# Substitutions in a minibinder against a YdeI/OmpD-associated protein

The target was a YdeI/OmpD-associated family protein from Streptomyces anulatus.

Target sequence: MRPVGIAVFEARDRDREEKPVWEFDAAQLARFQAEPRAWEWFSGQAPSYRKSAIHYVISAKRDETRERRLDQLIADSLEGVRLKQFRRPGT

Starting binder: QNASEDEAYFMLFSEVFYIVYRYRKEGLSEDEFERRIRELRRIAEEIFGNDPAVIRQFDDFVRDALAN

Co-folded model of the target and the binder:
């Protein structure tokens, strides 16, 4: 059975602009990979989630904010959960 | 929560974050921003019904994303 919400969302998005490719820089990648359990969990997530999580980290203007967001992402990945803003309340 | 609703939640909120980013960084007009957020809010209501925790989190998330 196809999820209704996903089908509705996909139909609305098919004419949208292409989203940028978001990637960690080398230092960010090395820092994430230094926590291999977090990195393994994150790498196993759906491509759409990985892209959105990367965007959340790298879109911040200030270095301090990017570092804090990466710390948050690594900590959540160690716990095997997605970033809070992308989880339904009560989970 | 079933997996399809969890994925729908993620996709919806990921799109909210992207639209806010475009408004703040890429010159999306205020009128277009408001139109897109209103439509996403309608979709949230359709998928999650009258769950006030989801709708409250939607409004809080838009506000927080605009501030950061």
């Amino acid at each position: 059975m196809r999820p209704v919400g996903i089908a509705v969302f996909e139909a609305r998005d098919r004419d949208r602009e292409e989203k940028p490719v978001w990637e960690f820089d080398a230092a960010q990648l090395a820092r994430f990979q230094a926590e291999p359990r977090a990195w393994e969990w994150f790498s196993g997530q759906a491509p759409s989630y990985r892209k959105s999580a990367i965007h959340y980290v790298i879109s911040a203007k200030r270095d301090e904010t990017r570092e804090r967001r990466l710390d948050q992402l690594i900590a959540d990945s160690l716990e095997g959960v997605r970033l809070k803003q992308f989880r339904r309340p009560g989970t | 929560q079933n997996a399809s609703e969890d994925e729908a939640y993620f996709m919806l909120f990921s799109e909210v974050f992207y639209i806010v980013y475009r408004y703040r960084k890429e010159g999306l007009s205020e009128d277009e921003f408001e139109r897109r957020i209103r439509e996403l809010r309608r979709i949230a209501e359709e998928i999650f019904g009258n769950d006030p925790a989801v709708i409250r989190q939607f409004d809080d998330f838009v506000r927080d994303a605009l501030a950061n």

All structures and outcomes here were computed predictions, not measurements.

## Tyr18 to Phe and Ile19 to Thr

Binder Tyr18 lay against target Lys19, Pro20 and Trp22, while Ile19 had no lasting partner. For this pair of substitutions, predicted binding was higher, and the mutant became the baseline. The binder shifted, bringing Phe18 against target Asp13, Arg16 and Trp22, while Thr19 stayed unengaged. Neither substitution could be credited separately.

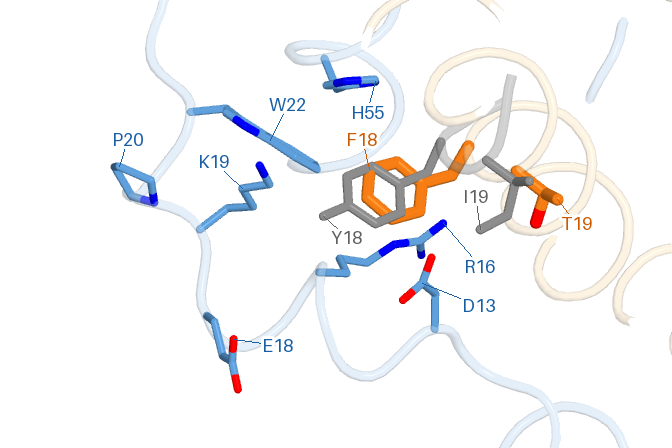
Tyr18 to Phe and Ile19 to Thr (old gray, new orange), with target Asp13, Arg16, Lys19 and Trp22 (blue). In every panel, a dashed line is a polar contact in that particular model; the description keeps to bonds found in a majority of the models.

## Glu5 to Lys

Binder Glu5 formed a salt bridge with target Arg88. Lysine made an equivalent predicted binder and was not kept. It only grazed Arg88, but binder Asp6 took up a bridge to that arginine, perhaps compensating.

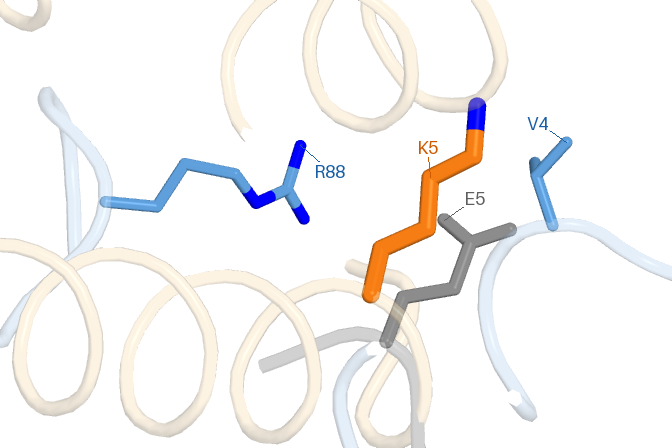
Glu5 to Lys, with target Val4 and Arg88.

## Val54 to Trp

Binder Val54 lightly touched target Arg88. The computed outcome of tryptophan was strongly negative for binding. No reliable complex emerged, possibly because the bulky indole did not fit.

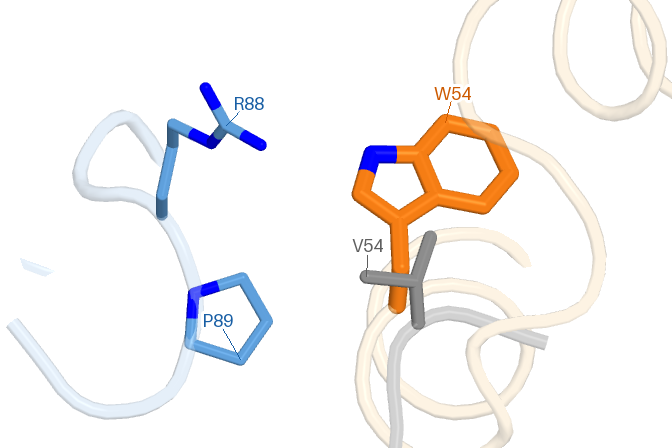
Val54 to Trp, with target Arg88 and Pro89.

## Phe10 to Ile and Ala53 to His

Binder Phe10 nestled among target Ser48, Tyr49, Ser52 and Phe86; Ala53 made no consistent contact. The mutant complex was predicted to be far looser than the baseline and could not be modelled with confidence. Losing the ring was a plausible cause, although histidine may have contributed.

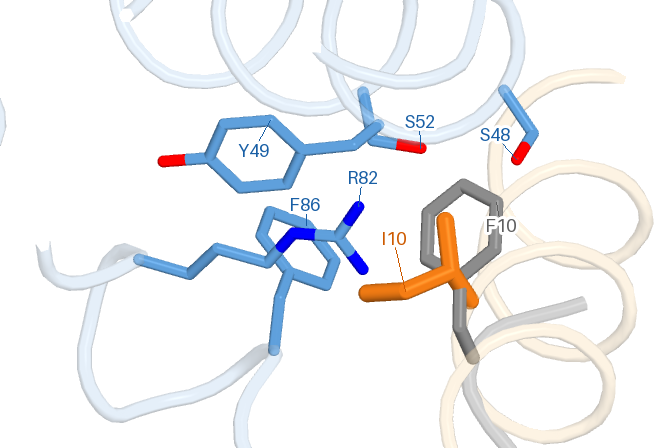
Phe10 to Ile, with target Ser48, Tyr49, Ser52 and Phe86.

## Phe17 to Ala

Binder Phe17 rested on target His55 and Tyr56. Alanine brought a predicted loss in complex formation. It kept neither contact and the binder moved, suggesting that the ring helped seat it on this target helix.

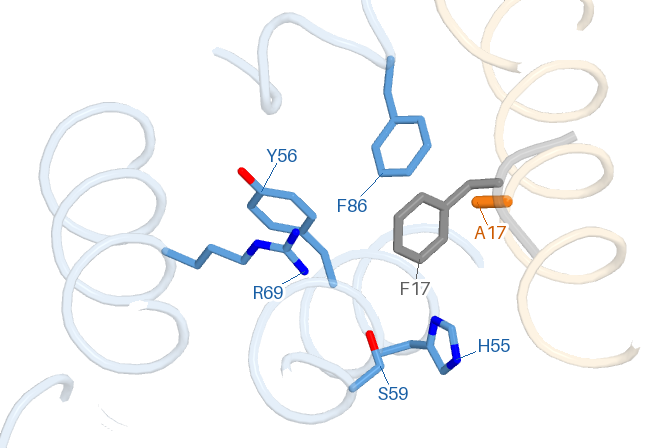
Phe17 to Ala, with target His55 and Tyr56.

## Gln1 to Leu and Phe10 to Asn

Binder Gln1 had no stable partner, whereas Phe10 contacted target Ser48, Tyr49, Ser52 and Phe86. With both substitutions, modelled binding appeared greatly diminished, and no dependable arrangement was found. Both mutants lacking Phe10 thus pointed to a need for its ring, though neither isolated it.

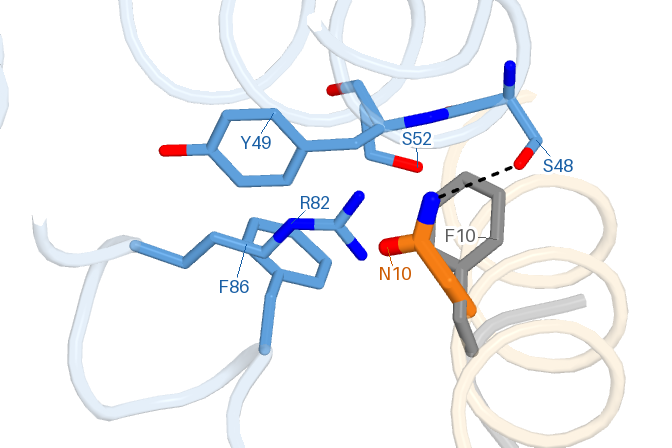
Phe10 to Asn, with target Tyr49, Ser52 and Phe86.

## Phe13 to Ala

Binder Phe13 brushed target Gln85 and Phe86. For alanine, predicted binding was higher, and the substitution joined the baseline. Ala13 packed against Phe86, binder Ser14 gained a hydrogen bond to target Ser52, and binder Asp6 replaced Asp51 in bridging target Arg88. The smaller side chain probably let the surfaces settle together.

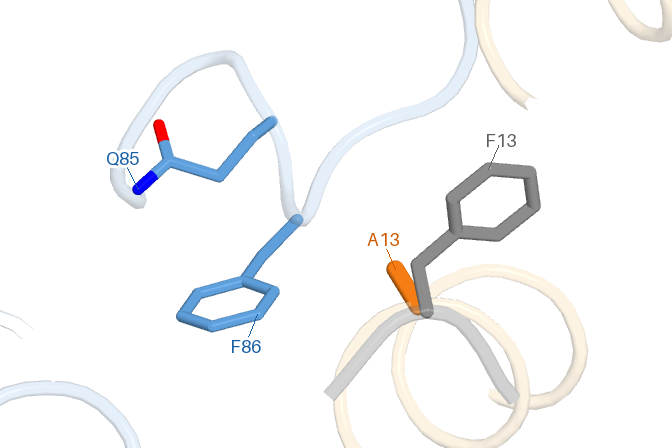
Phe13 to Ala, with target Gln85 and Phe86.

## Glu7 to Tyr

Binder Glu7 formed a salt bridge with target Arg82. Relative to the baseline, tyrosine made a much poorer predicted binder. The neutral ring found no steady partner, suggesting that the charge pair mattered.

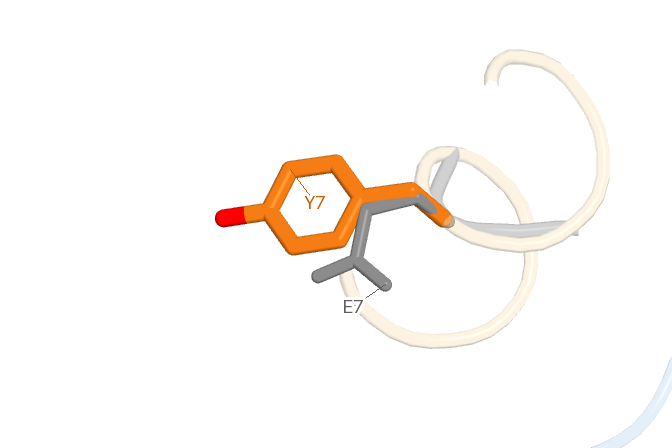
Glu7 to Tyr, with the old binder overlaid on the new pose.

## Ser14 to Leu

Binder Ser14 was hydrogen-bonded to target Ser52. The computed effect of leucine on binding was sharply negative. Leucine touched Ser52 without that bond, the binder shifted, and its Phe10 lost contact with Ser52. A large nonpolar group probably crowded this close approach.

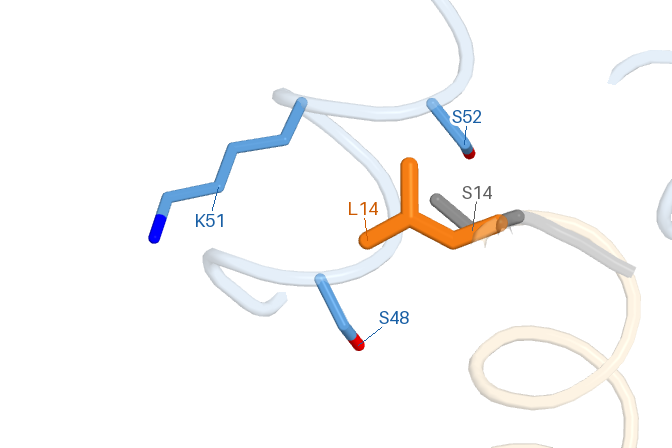
Ser14 to Leu, old binder overlaid on the new pose, with target Ser48, Lys51 and Ser52.

## Glu26 to Gly

Glu26, in a binder loop, formed a salt bridge with target Lys19. The glycine complex was predicted to be tighter and became the baseline. Gly26 made no lasting contact, but binder Arg24 reached target Lys61, despite their like charges, and binder Phe61 met target Tyr56. Added loop flexibility may have helped; the contacts gave no clear explanation.

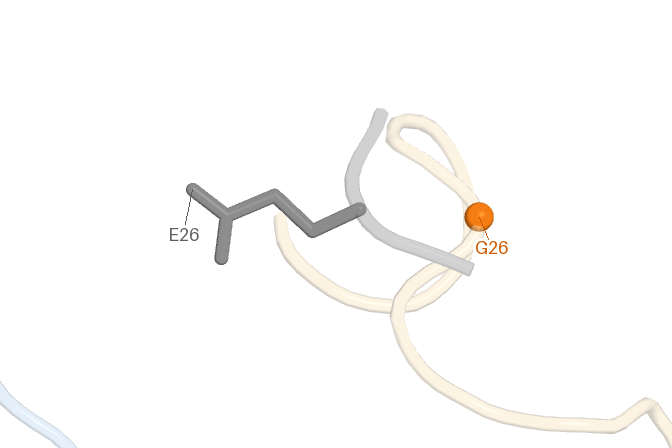
Glu26 to Gly, with the old binder overlaid on the new pose.

## Tyr9 to Val

Binder Tyr9 lay along target loop residues Phe86, Arg87 and Arg88. Valine caused a large predicted loss in binding and left the binder's placement uncertain. Its short, branched side chain probably could not span the loop.

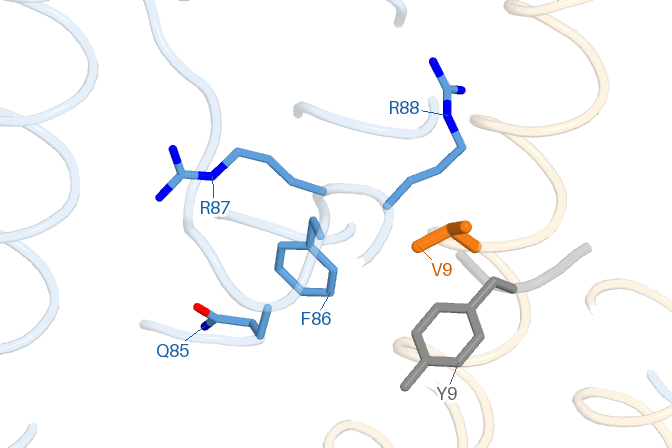
Tyr9 to Val, with target Phe86, Arg87 and Arg88.

## Tyr9 to Gln

Glutamine next replaced the same binder tyrosine against target Phe86 to Arg88. In its presence, computed binding appeared much diminished. Gln9 reached both arginines but missed Phe86, and binder Glu7 lost its bridge to target Arg82. Length alone apparently could not replace an aromatic face.

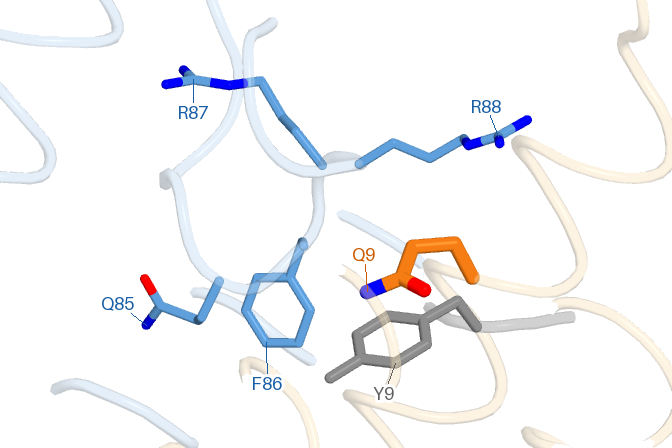
Tyr9 to Gln, with target Phe86, Arg87 and Arg88.

## Tyr21 to Leu and Ala67 to Leu

Binder Tyr21 contacted target Pro20 and His55, while Ala67 had no regular partner. For the two leucines, predicted binding was higher, and both entered the baseline. Leu21 met target His55 and Ser59, and Leu67 skimmed target Lys61. The binder shifted, moving its Phe18 from target Lys19 and Trp22 to Lys51, Ser52 and His55. Better seating along that helix may explain the pair's joint gain.

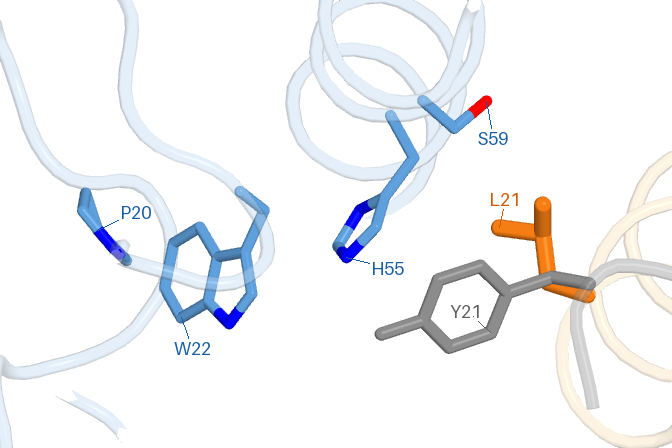
Tyr21 to Leu, with target Pro20, Trp22, His55 and Ser59.

## Leu66 to Tyr

Binder Leu66 hydrogen-bonded through its backbone to target Lys61. Tyrosine gave a comparable predicted binder and was not adopted. The bond persisted, consistent with its independence from the side chain.

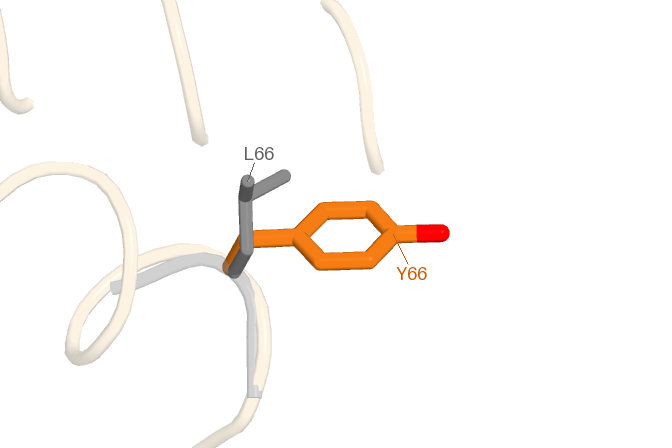
Leu66 to Tyr in the binder.

## Asn68 to Asp

The binder's terminal Asn68 shared a backbone-to-backbone hydrogen bond with target Lys61. Aspartate was computed to be negative for binding. It formed a salt bridge with target Arg69 instead, but binder Leu21, Arg24 and Phe61 lost contacts with target His55, Ser59 and Tyr56, respectively. Those losses probably outweighed the bridge.

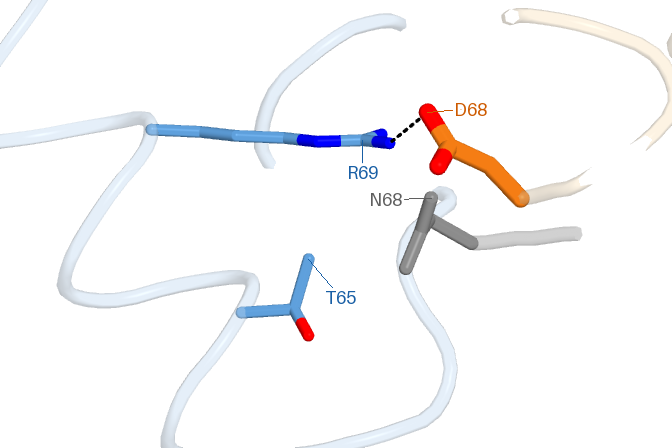
Asn68 to Asp, with target Thr65 and Arg69.

## Gln57 to Ala

Binder Gln57 hydrogen-bonded to the target backbone at Lys84 and Arg87 and touched Pro89. The alanine complex was predicted to be about as tight, so the baseline stood. Only the Pro89 contact remained; the hydrogen bonds perhaps offered little advantage over bonds to water.

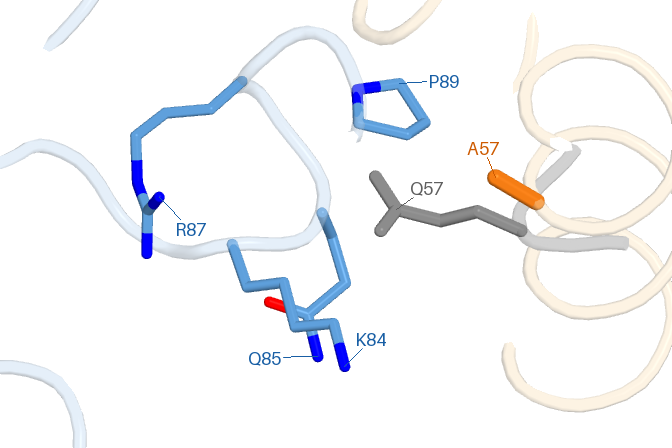
Gln57 to Ala, with target Lys84, Arg87 and Pro89.

## Lys25 to Trp

Binder Lys25 had no persistent target contact. Tryptophan made no appreciable difference to predicted binding and was left out. It reached target Trp22, a contact possibly too peripheral to matter.

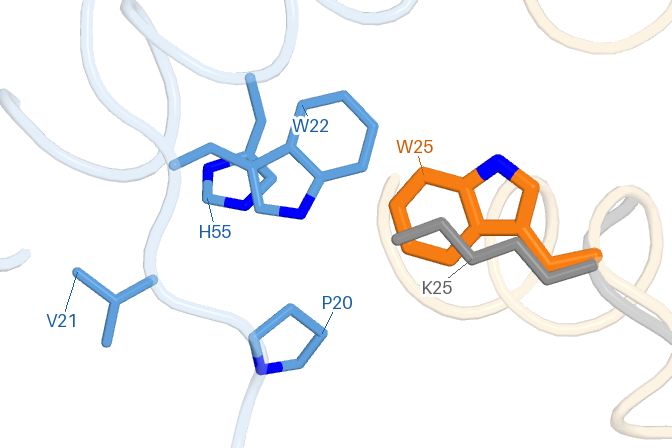
Lys25 to Trp, with target Pro20, Val21 and Trp22.

## Ser14 to Thr

Binder Ser14 still hydrogen-bonded to target Ser52. With threonine, modelled binding appeared essentially unaffected, and serine stayed. Threonine preserved the bond, suggesting that a small hydroxyl-bearing residue fitted where leucine had not.

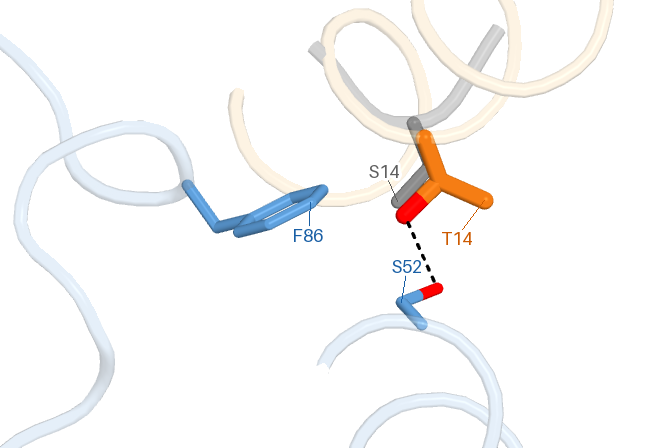
Ser14 to Thr, with target Ser52 and Phe86.

## The final design and the target's preferences

The best design carried Phe13 to Ala, Tyr18 to Phe, Ile19 to Thr, Tyr21 to Leu, Glu26 to Gly and Ala67 to Leu. Its predicted binding was far better than at the start, and its interface was confidently modelled.

Final binder: QNASEDEAYFMLASEVFFTVLRYRKGGLSEDEFERRIRELRRIAEEIFGNDPAVIRQFDDFVRDALLN

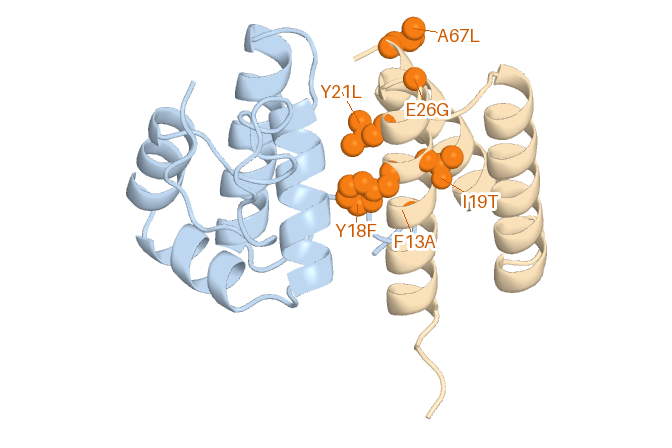
The final complex, with the target pale blue, the binder pale orange and substituted side chains as orange spheres.

The predictions favored an interface carried by aromatic residues on the binder's first helix: Tyr9 along target Phe86 to Pro89, Phe17 on target His55 and Tyr56, and probably Phe10 against target Tyr49 and Phe86. They also favored an acidic Glu7 opposite target Arg82, a small residue at binder position 13, and serine or threonine at 14 for target Ser52. Glycine suited binder loop position 26. The binder's nonpolar Phe18 and Leu21 covered the target helix from Lys51 to Ser59, though each arrived with a second substitution.

The predictions argued against removing the binder's anchoring rings or the charge of Glu7, adding much bulk at positions 14 or 54, and placing aspartate at 68. A new contact alone did not ensure better predicted binding, particularly when existing ones were lost.